Substitutions in a nanobody modelled against DNA polymerase subunit beta

A histidine stood out at this site on the bacterial protein DNA polymerase subunit beta, offering both a ring to pack against and a partner for hydrogen bonding. It shared a largely helical surface with several leucines and charged side chains. The binder was a nanobody, a single antibody domain with binding loops called CDR1, CDR2 and CDR3. Every structure and outcome here came from a model's prediction, not from an experiment.

Target sequence: MNRHAIEKLLAAHRAELGALGVRALSVFGSVARNEAGPQSDVDLLVEFEGTADFDRYMDLKFYLEDLLGRRVDLVTRGALRPRLQQIVEREAVRVA

Starting binder: EVQLVESGGGLVQAGGSLRLSCVASGIIIEDNLMAWYRQPPGNERDWVATINSGTTFYADSVKGRFTVSRDNAKNTLYLQMNSLEPEDTATYYCWDVWNDIWGQGTLVTVSS

Modelled complex:
Amino acid sequence: MNRHAIEKLLAAHRAELGALGVRALSVFGSVARNEAGPQSDVDLLVEFEGTADFDRYMDLKFYLEDLLGRRVDLVTRGALRPRLQQIVEREAVRVA
Amino acid sequence: EVQLVESGGGLVQAGGSLRLSCVASGIIIEDNLMAWYRQPPGNERDWVATINSGTTFYADSVKGRFTVSRDNAKNTLYLQMNSLEPEDTATYYCWDVWNDIWGQGTLVTVSS
Repeated sequence: MNRHAIEKLLAAHRAELGALGVRALSVFGSVARNEAGPQSDVDLLVEFEGTADFDRYMDLKFYLEDLLGRRVDLVTRGALRPRLQQIVEREAVRVA
Repeated sequence: EVQLVESGGGLVQAGGSLRLSCVASGIIIEDNLMAWYRQPPGNERDWVATINSGTTFYADSVKGRFTVSRDNAKNTLYLQMNSLEPEDTATYYCWDVWNDIWGQGTLVTVSS
């Protein structure tokens, strides 16, 4: 699985991501490192316009899982624990 | 050897219809995340449609006119294009997203 392919596809869907409240979307983890296998989950960091709520979070998660055909581990920046924050800072790549 | 080969392009009058095919060999595309892109003359490739399993997504410019589908028995992705406009003139490409494999493209010319 190629990071550039996910970047290109998510860029193509930017209008719908915006309609779902996304200000920024970044990939981290195995996809960001170009180490993802065919069955890998997709780790995504999201920043919402304004205040995120559970419904908005779940709508985006379902949209991304329907789009990507993979389980999406969707994380908001405010929910990053210190260890995960270090990983994100080191390897996250903005995709939308 | 993995290949995607597009066909079905050609010259059509505005308002007409075409069906493009993308035949996969060396890989099974059933349930794969697939997309159609197009490259108008002198421009960059633009997204047209995405299909993942049975879920479909379309660019606003083609919604209601284009339909993406696949025939798993034939290992083939389709793009049905109706109500064609001159602005639809482009080389159309299919893409297997996760495998990052592109076809070579098929030219569609829509004359007014």

Residues are numbered sequentially along each chain, not by an antibody scheme. At the start, the binder's Trp47, Thr50 and Phe57 surrounded that histidine, His13. CDR3 lay against the beginning of the target chain, and CDR2 met the target helix ending at Leu68. Every substitution was made in the binder, and each mutant was compared with the working design, meaning the best one up to that point.

Asn52Ser, in CDR2, made the binder stickier toward the target in the model. The asparagine had hydrogen-bonded to the backbone of target Asp66 and rested against Leu67. Serine kept those contacts and also bonded to the backbone of Leu67. Helix ends often leave backbone carbonyls available, and a short hydroxyl side chain probably fitted them better. Ser52 entered the working design.

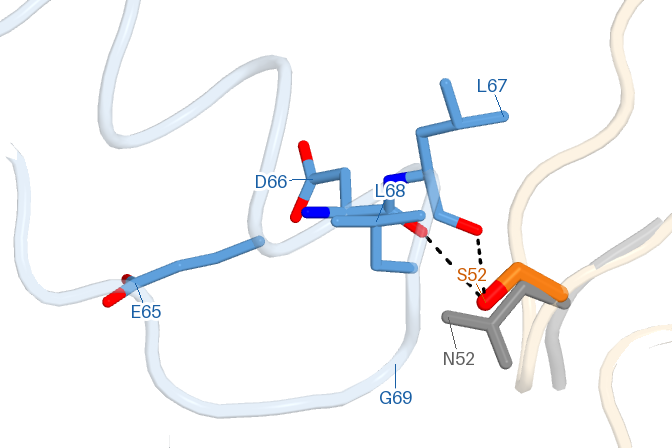
Asn52Ser is shown with the old side chain in gray, the new one in orange, and target residues Glu65 through Gly69 in blue. Only one of the repeated predictions is pictured each time, with dashes for its possible hydrogen bonds; a bond that most other predictions lack is treated as absent in the text.

Asn99Asp, in CDR3, was a non-event for predicted binding. Neither side chain made lasting contact with the target, so the new negative charge presumably had little to attract or repel. The working design kept Asn99.

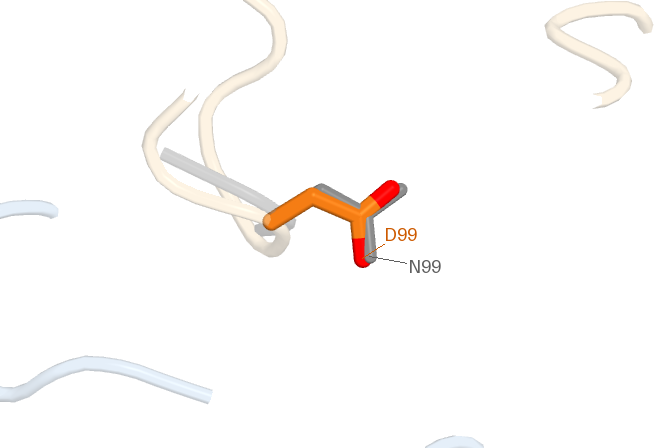
Asn99Asp is shown with no target residue near enough to be drawn.

After Leu33Asn in CDR1 and Asp100Leu in CDR3, the binder was predicted to hold the target far more loosely than the working design did. Leu33 had lain against target Leu9 and Leu68, while Asp100 had hydrogen-bonded to target Asn2 and touched Ala5. The mutant could not be placed reliably. Putting an amide among leucines and removing a hydrogen-bonding side chain were both plausible costs, and neither change was kept.

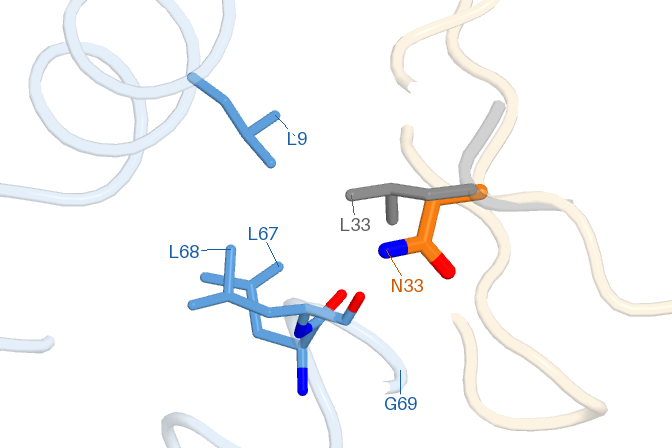
Leu33Asn is overlaid on the earlier design's pose, beside target Leu9, Leu67, Leu68 and Gly69.

With Leu33Asp and Asp100Gly, computed binding came out far weaker than for the working design. No dependable arrangement of the complex emerged. Aspartate at 33 would have brought a charge against the target's leucines, where shedding water is costly, and glycine at 100 had no side chain to offer target Asn2. Their effects could not be separated, and the pair was dropped.

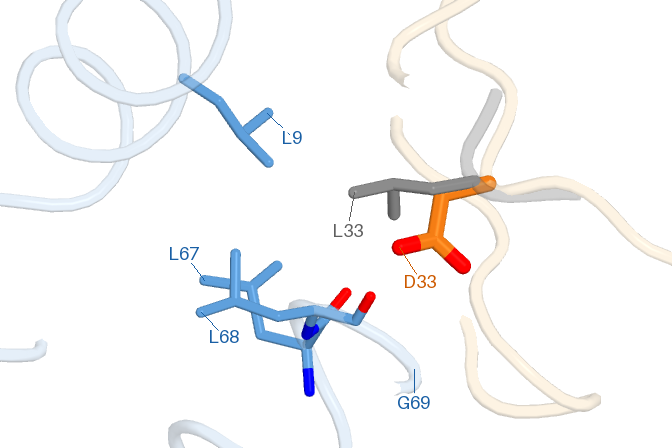
Leu33Asp is overlaid on the earlier design's pose, near target Leu9 and Leu67 through Gly69.

The Ser52Tyr mutant was predicted to lose a great deal of affinity. Serine had sat against the backbone of target Asp66 and Leu67, whereas with tyrosine the binder's position became uncertain. Both side chains carry a hydroxyl, but tyrosine holds it beyond a large ring, which probably did not fit so close to the helix. Ser52 stayed.

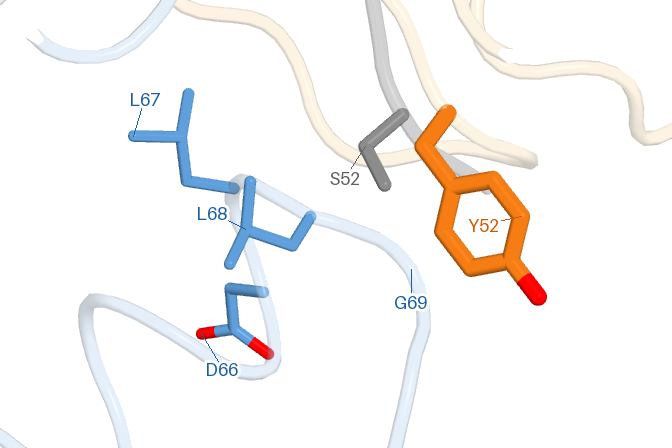
Ser52Tyr is shown beside target Asp66, Leu67, Leu68 and Gly69.

The binder with Val97Ile, in CDR3, was a far weaker predicted hit than the working design. Isoleucine touched target Ala5 and Leu9 just as valine had, but binder Trp95 lost contact with target Leu9, and binder Trp98 with target Ile6. The extra carbon may have wedged these neighbors away, since even a conservative substitution can disturb a snug surface. Val97 was retained.

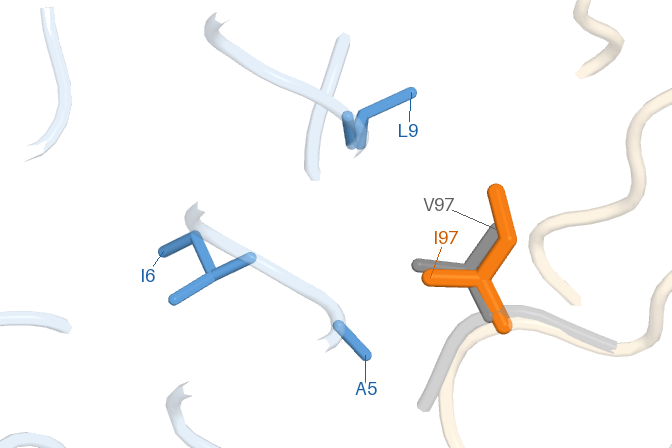
Val97Ile is shown with target Ala5, Ile6 and Leu9.

Phe57Val in CDR2, together with Val97Phe, left the modelled binder much less sticky. Phe57 had spanned target His13, Tyr63 and Leu67, while valine reached only His13 and Glu16. Phe97 added target Met1, Ile6 and Leu68 to the old valine's contacts, but binder Trp98 lost target Ile6, Val42 and its hydrogen bond to the Leu68 backbone. New packing of binder Thr50 against target His13, and a salt bridge from binder Asp100 to target Lys8, did not compensate. Either removing the ring at 57 or crowding at 97 could have been responsible, and both changes were discarded.

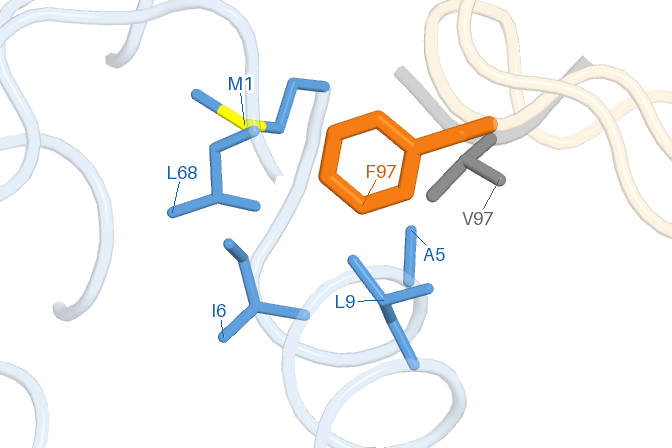
Val97Phe is shown among target Met1, Ala5, Ile6, Leu9 and Leu68.

Asn32Tyr in CDR1, paired with Ser52Asn, amounted to a large loss for predicted binding. Position 32 had no stable contact before or after. Restoring asparagine at 52 gave up the hydrogen bond to the target's Leu67 backbone, and elsewhere binder Val97 left target Ala5 and binder Trp98 left target Val42. This agreed with the earlier preference for serine, although an indirect effect of the tyrosine remained possible. The working design was unchanged.

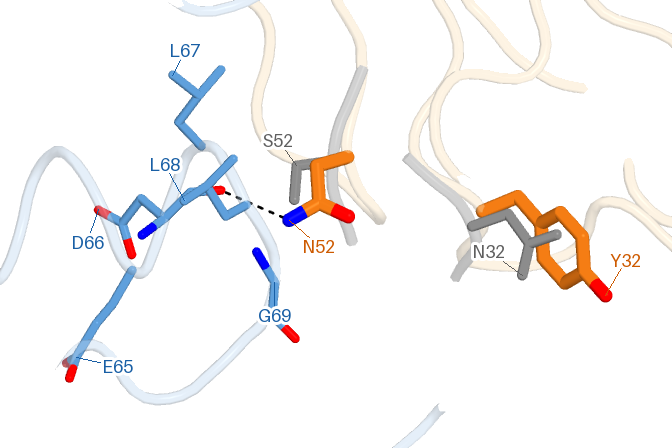
Ser52Asn and Asn32Tyr are shown with target residues Glu65 through Gly69.

After Leu33Asn and Phe57Arg, the binder's expected grip was far looser than the working design's. Leu33 had covered target Leu9 and Leu68, and Phe57 had covered target His13, Tyr63 and Leu67. The model gave no trustworthy placement for the mutant. Both substitutions brought polar groups to largely nonpolar patches, a likely reason for the loss, and neither was carried forward.

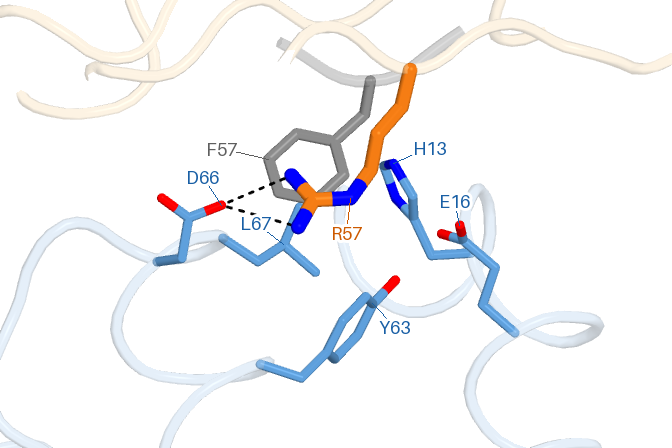
Phe57Arg is shown near target His13, Glu16, Tyr63, Asp66 and Leu67.

With Gly54Arg in CDR2 and Trp98Asn in CDR3, predicted binding came out stronger than for the working design. Gly54 had made no persistent contact, whereas arginine lay along target Glu65, Asp66 and Gly69, an acidic stretch suited to its positive charge. Trp98 had touched target Met1, Ile6, Val42, Leu68 and Arg70 and bonded to the Leu68 backbone. Asn98 traded all this for a hydrogen bond between its own backbone and that of target Met1, which binder Leu33 now touched too. The tryptophan's extensive contacts were thus dispensable in this pairing, though neither substitution could be credited alone. Both joined the working design.

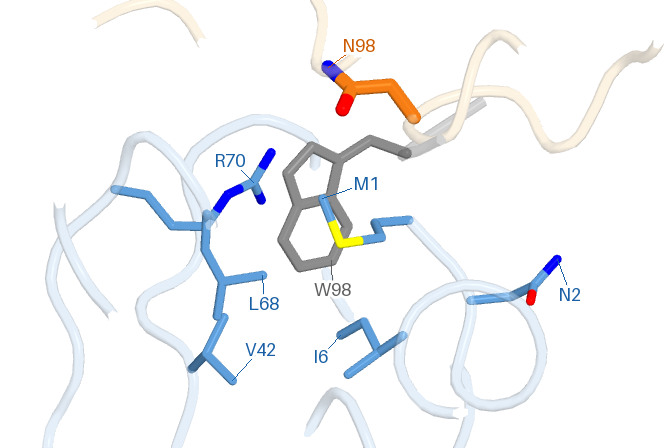
Trp98Asn is shown with target Met1, Asn2, Ile6, Val42, Leu68 and Arg70.

The Arg54Asn mutant was expected to lose affinity. Asparagine maintained none of the arginine's contacts with target Glu65, Asp66 and Gly69, and binder Leu33 and Asn98 both let go of target Met1. This single change suggested that arginine itself contributed, probably through its reach and charge. Arg54 stayed.

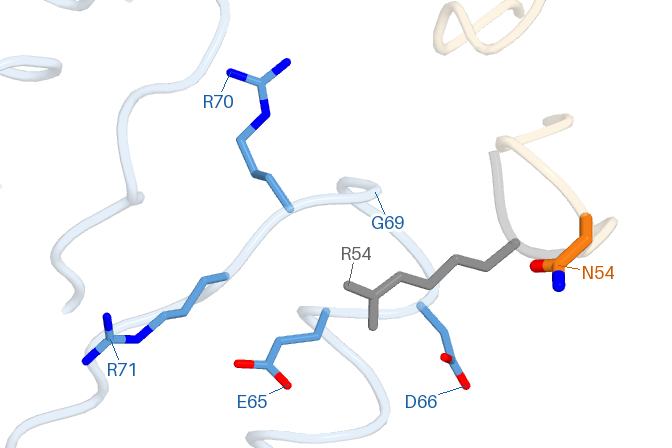
Arg54Asn is shown beside target Glu65, Asp66, Gly69, Arg70 and Arg71.

The binder with Thr55Ala, in CDR2, was a stronger predicted hit than the working design. Threonine had only grazed target Asp66, while alanine settled against it, and the neighboring binder Arg54 gained contact with target Arg70. Removing a branched side chain may have let the loop sit closer. Ala55 was carried forward.

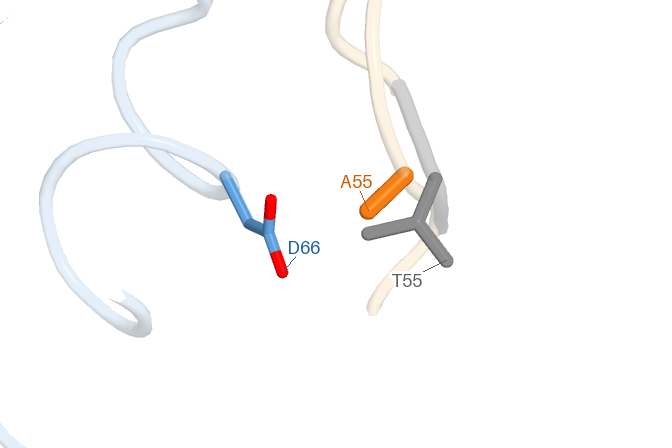
Thr55Ala is shown next to target Asp66.

Leu33Gln and Asp100Glu together rendered the binder far less sticky in the prediction. Glutamine kept the leucine's contacts with target Leu9 and Leu68 and added a hydrogen bond to the Leu68 backbone. Glutamate kept the aspartate's bond to target Asn2 and contact with Ala5, and also reached His4. Binder Tyr37 lost target Lys8, but the contacts did not readily explain so large a drop. Burying a polar amide among leucines was one possible cost. The pair was set aside.

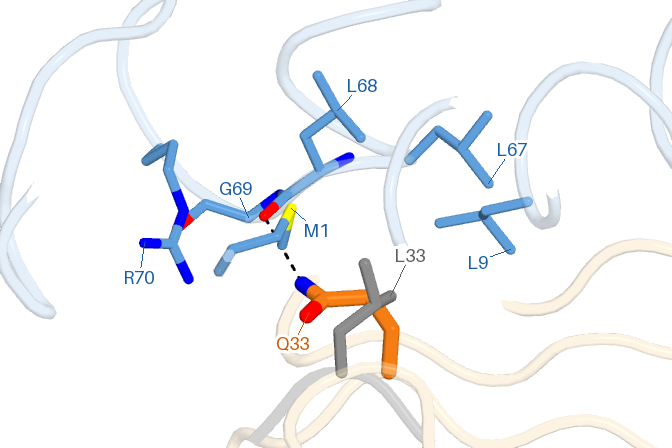
Leu33Gln is shown with target Met1, Leu9 and Leu67 through Arg70.

Ser52Asp with Val97Ile was a heavy loss for computed binding. Ser52 had bonded to the backbone of target Asp66, and Val97 had touched target Ala5, but the mutant's contacts were too uncertain to read. A charged aspartate cannot donate a hydrogen bond to a backbone carbonyl as serine can, and isoleucine at 97 had already fared badly alone in an earlier design. Either could have contributed, and neither was kept.

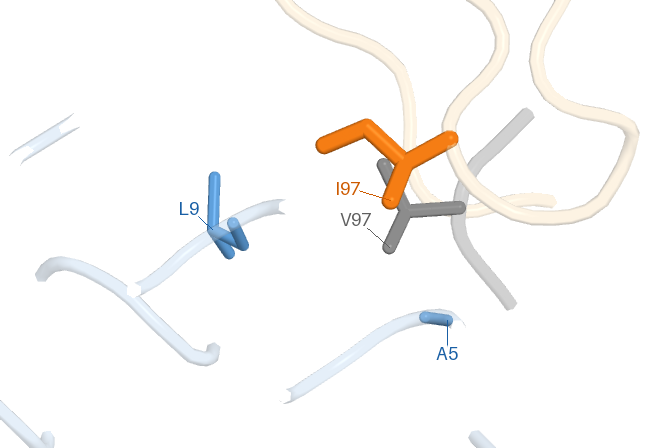
Val97Ile is shown beside target Ala5 and Leu9.

After Phe57Leu and Asp100Tyr, the modelled binder held on far more loosely than the working design. Phe57 had rested against target His13, Tyr63, Asp66 and Leu67, and Asp100 had bonded to target Asn2 and touched Ala5. No convincing complex emerged for the mutant. Leucine may have been a poor substitute for a flat ring, or tyrosine too bulky for the aspartate's place. Both were rejected.

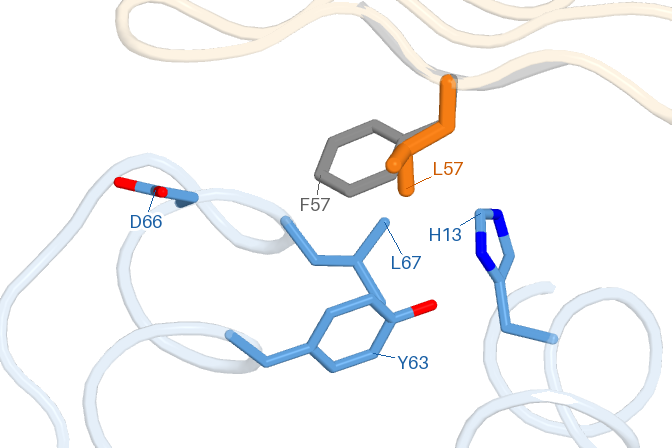
Phe57Leu is overlaid on the earlier design's pose, among target His13, Tyr63, Asp66 and Leu67.

With Ser52Asn alone, predicted binding came out far weaker than for the working design. Serine had bonded to the backbone of target Asp66, and with asparagine the binder could no longer be positioned reliably. The starting design had accommodated this same residue, so the loop carrying Arg54 and Ala55 perhaps left it less room. Ser52 was retained.

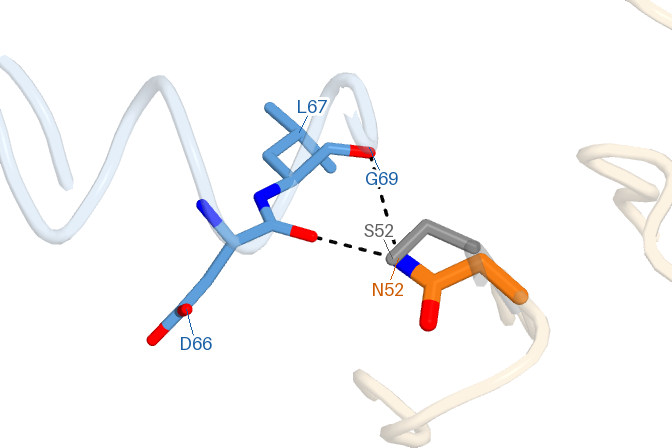
Ser52Asn is shown with target Asp66, Leu67 and Gly69.

The best design overall carried Asn52Ser, Gly54Arg, Thr55Ala and Trp98Asn. It was predicted to bind far better than the starting nanobody, and its interface was modelled with confidence.

Final binder: EVQLVESGGGLVQAGGSLRLSCVASGIIIEDNLMAWYRQPPGNERDWVATISSRATFYADSVKGRFTVSRDNAKNTLYLQMNSLEPEDTATYYCWDVNNDIWGQGTLVTVSS

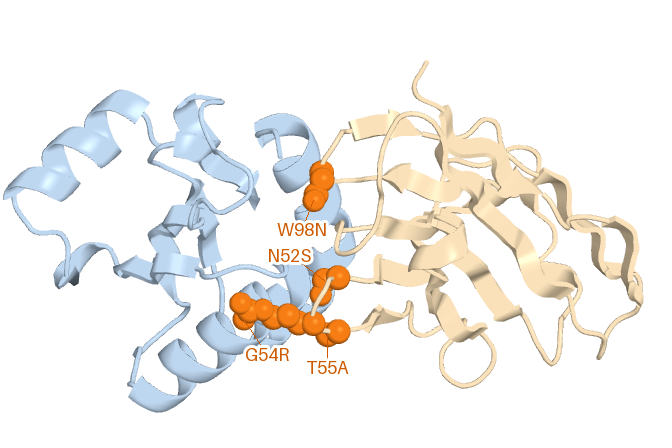
The whole final complex is shown with the target in pale blue, the binder in pale orange, and the side chains that differ from the start as orange spheres.

The predictions favored a CDR2 fitted closely to the target's helix end and the loop after it. That meant a small hydrogen-bonding serine at 52, a long, positive arginine at 54 and a compact alanine at 55. In the final model, binder Ser52 and Ser53 bonded to the backbones of target Asp66 and Gly69 respectively, and binder Arg54 formed a salt bridge with target Glu65.

They also favored keeping the binder's nonpolar Leu33 against the target's leucines, its aromatic Phe57 beside target His13 and Tyr63, its small Val97 at target Ala5, and its short, polar Asp100 at target Asn2. The evidence for positions 33, 57 and 100 came only from paired substitutions. Binder Tyr37, Trp47, Thr50, Trp95 and Trp102 covered the target's first helix but were never varied. Position 99 tolerated aspartate, and position 98 did not need tryptophan when Arg54 was present. The changes to avoid, by these predictions, were side chains larger than serine at 52 or valine at 97 and, less certainly, polar residues at 33, loss of the ring at 57 and replacement of the aspartate at 100.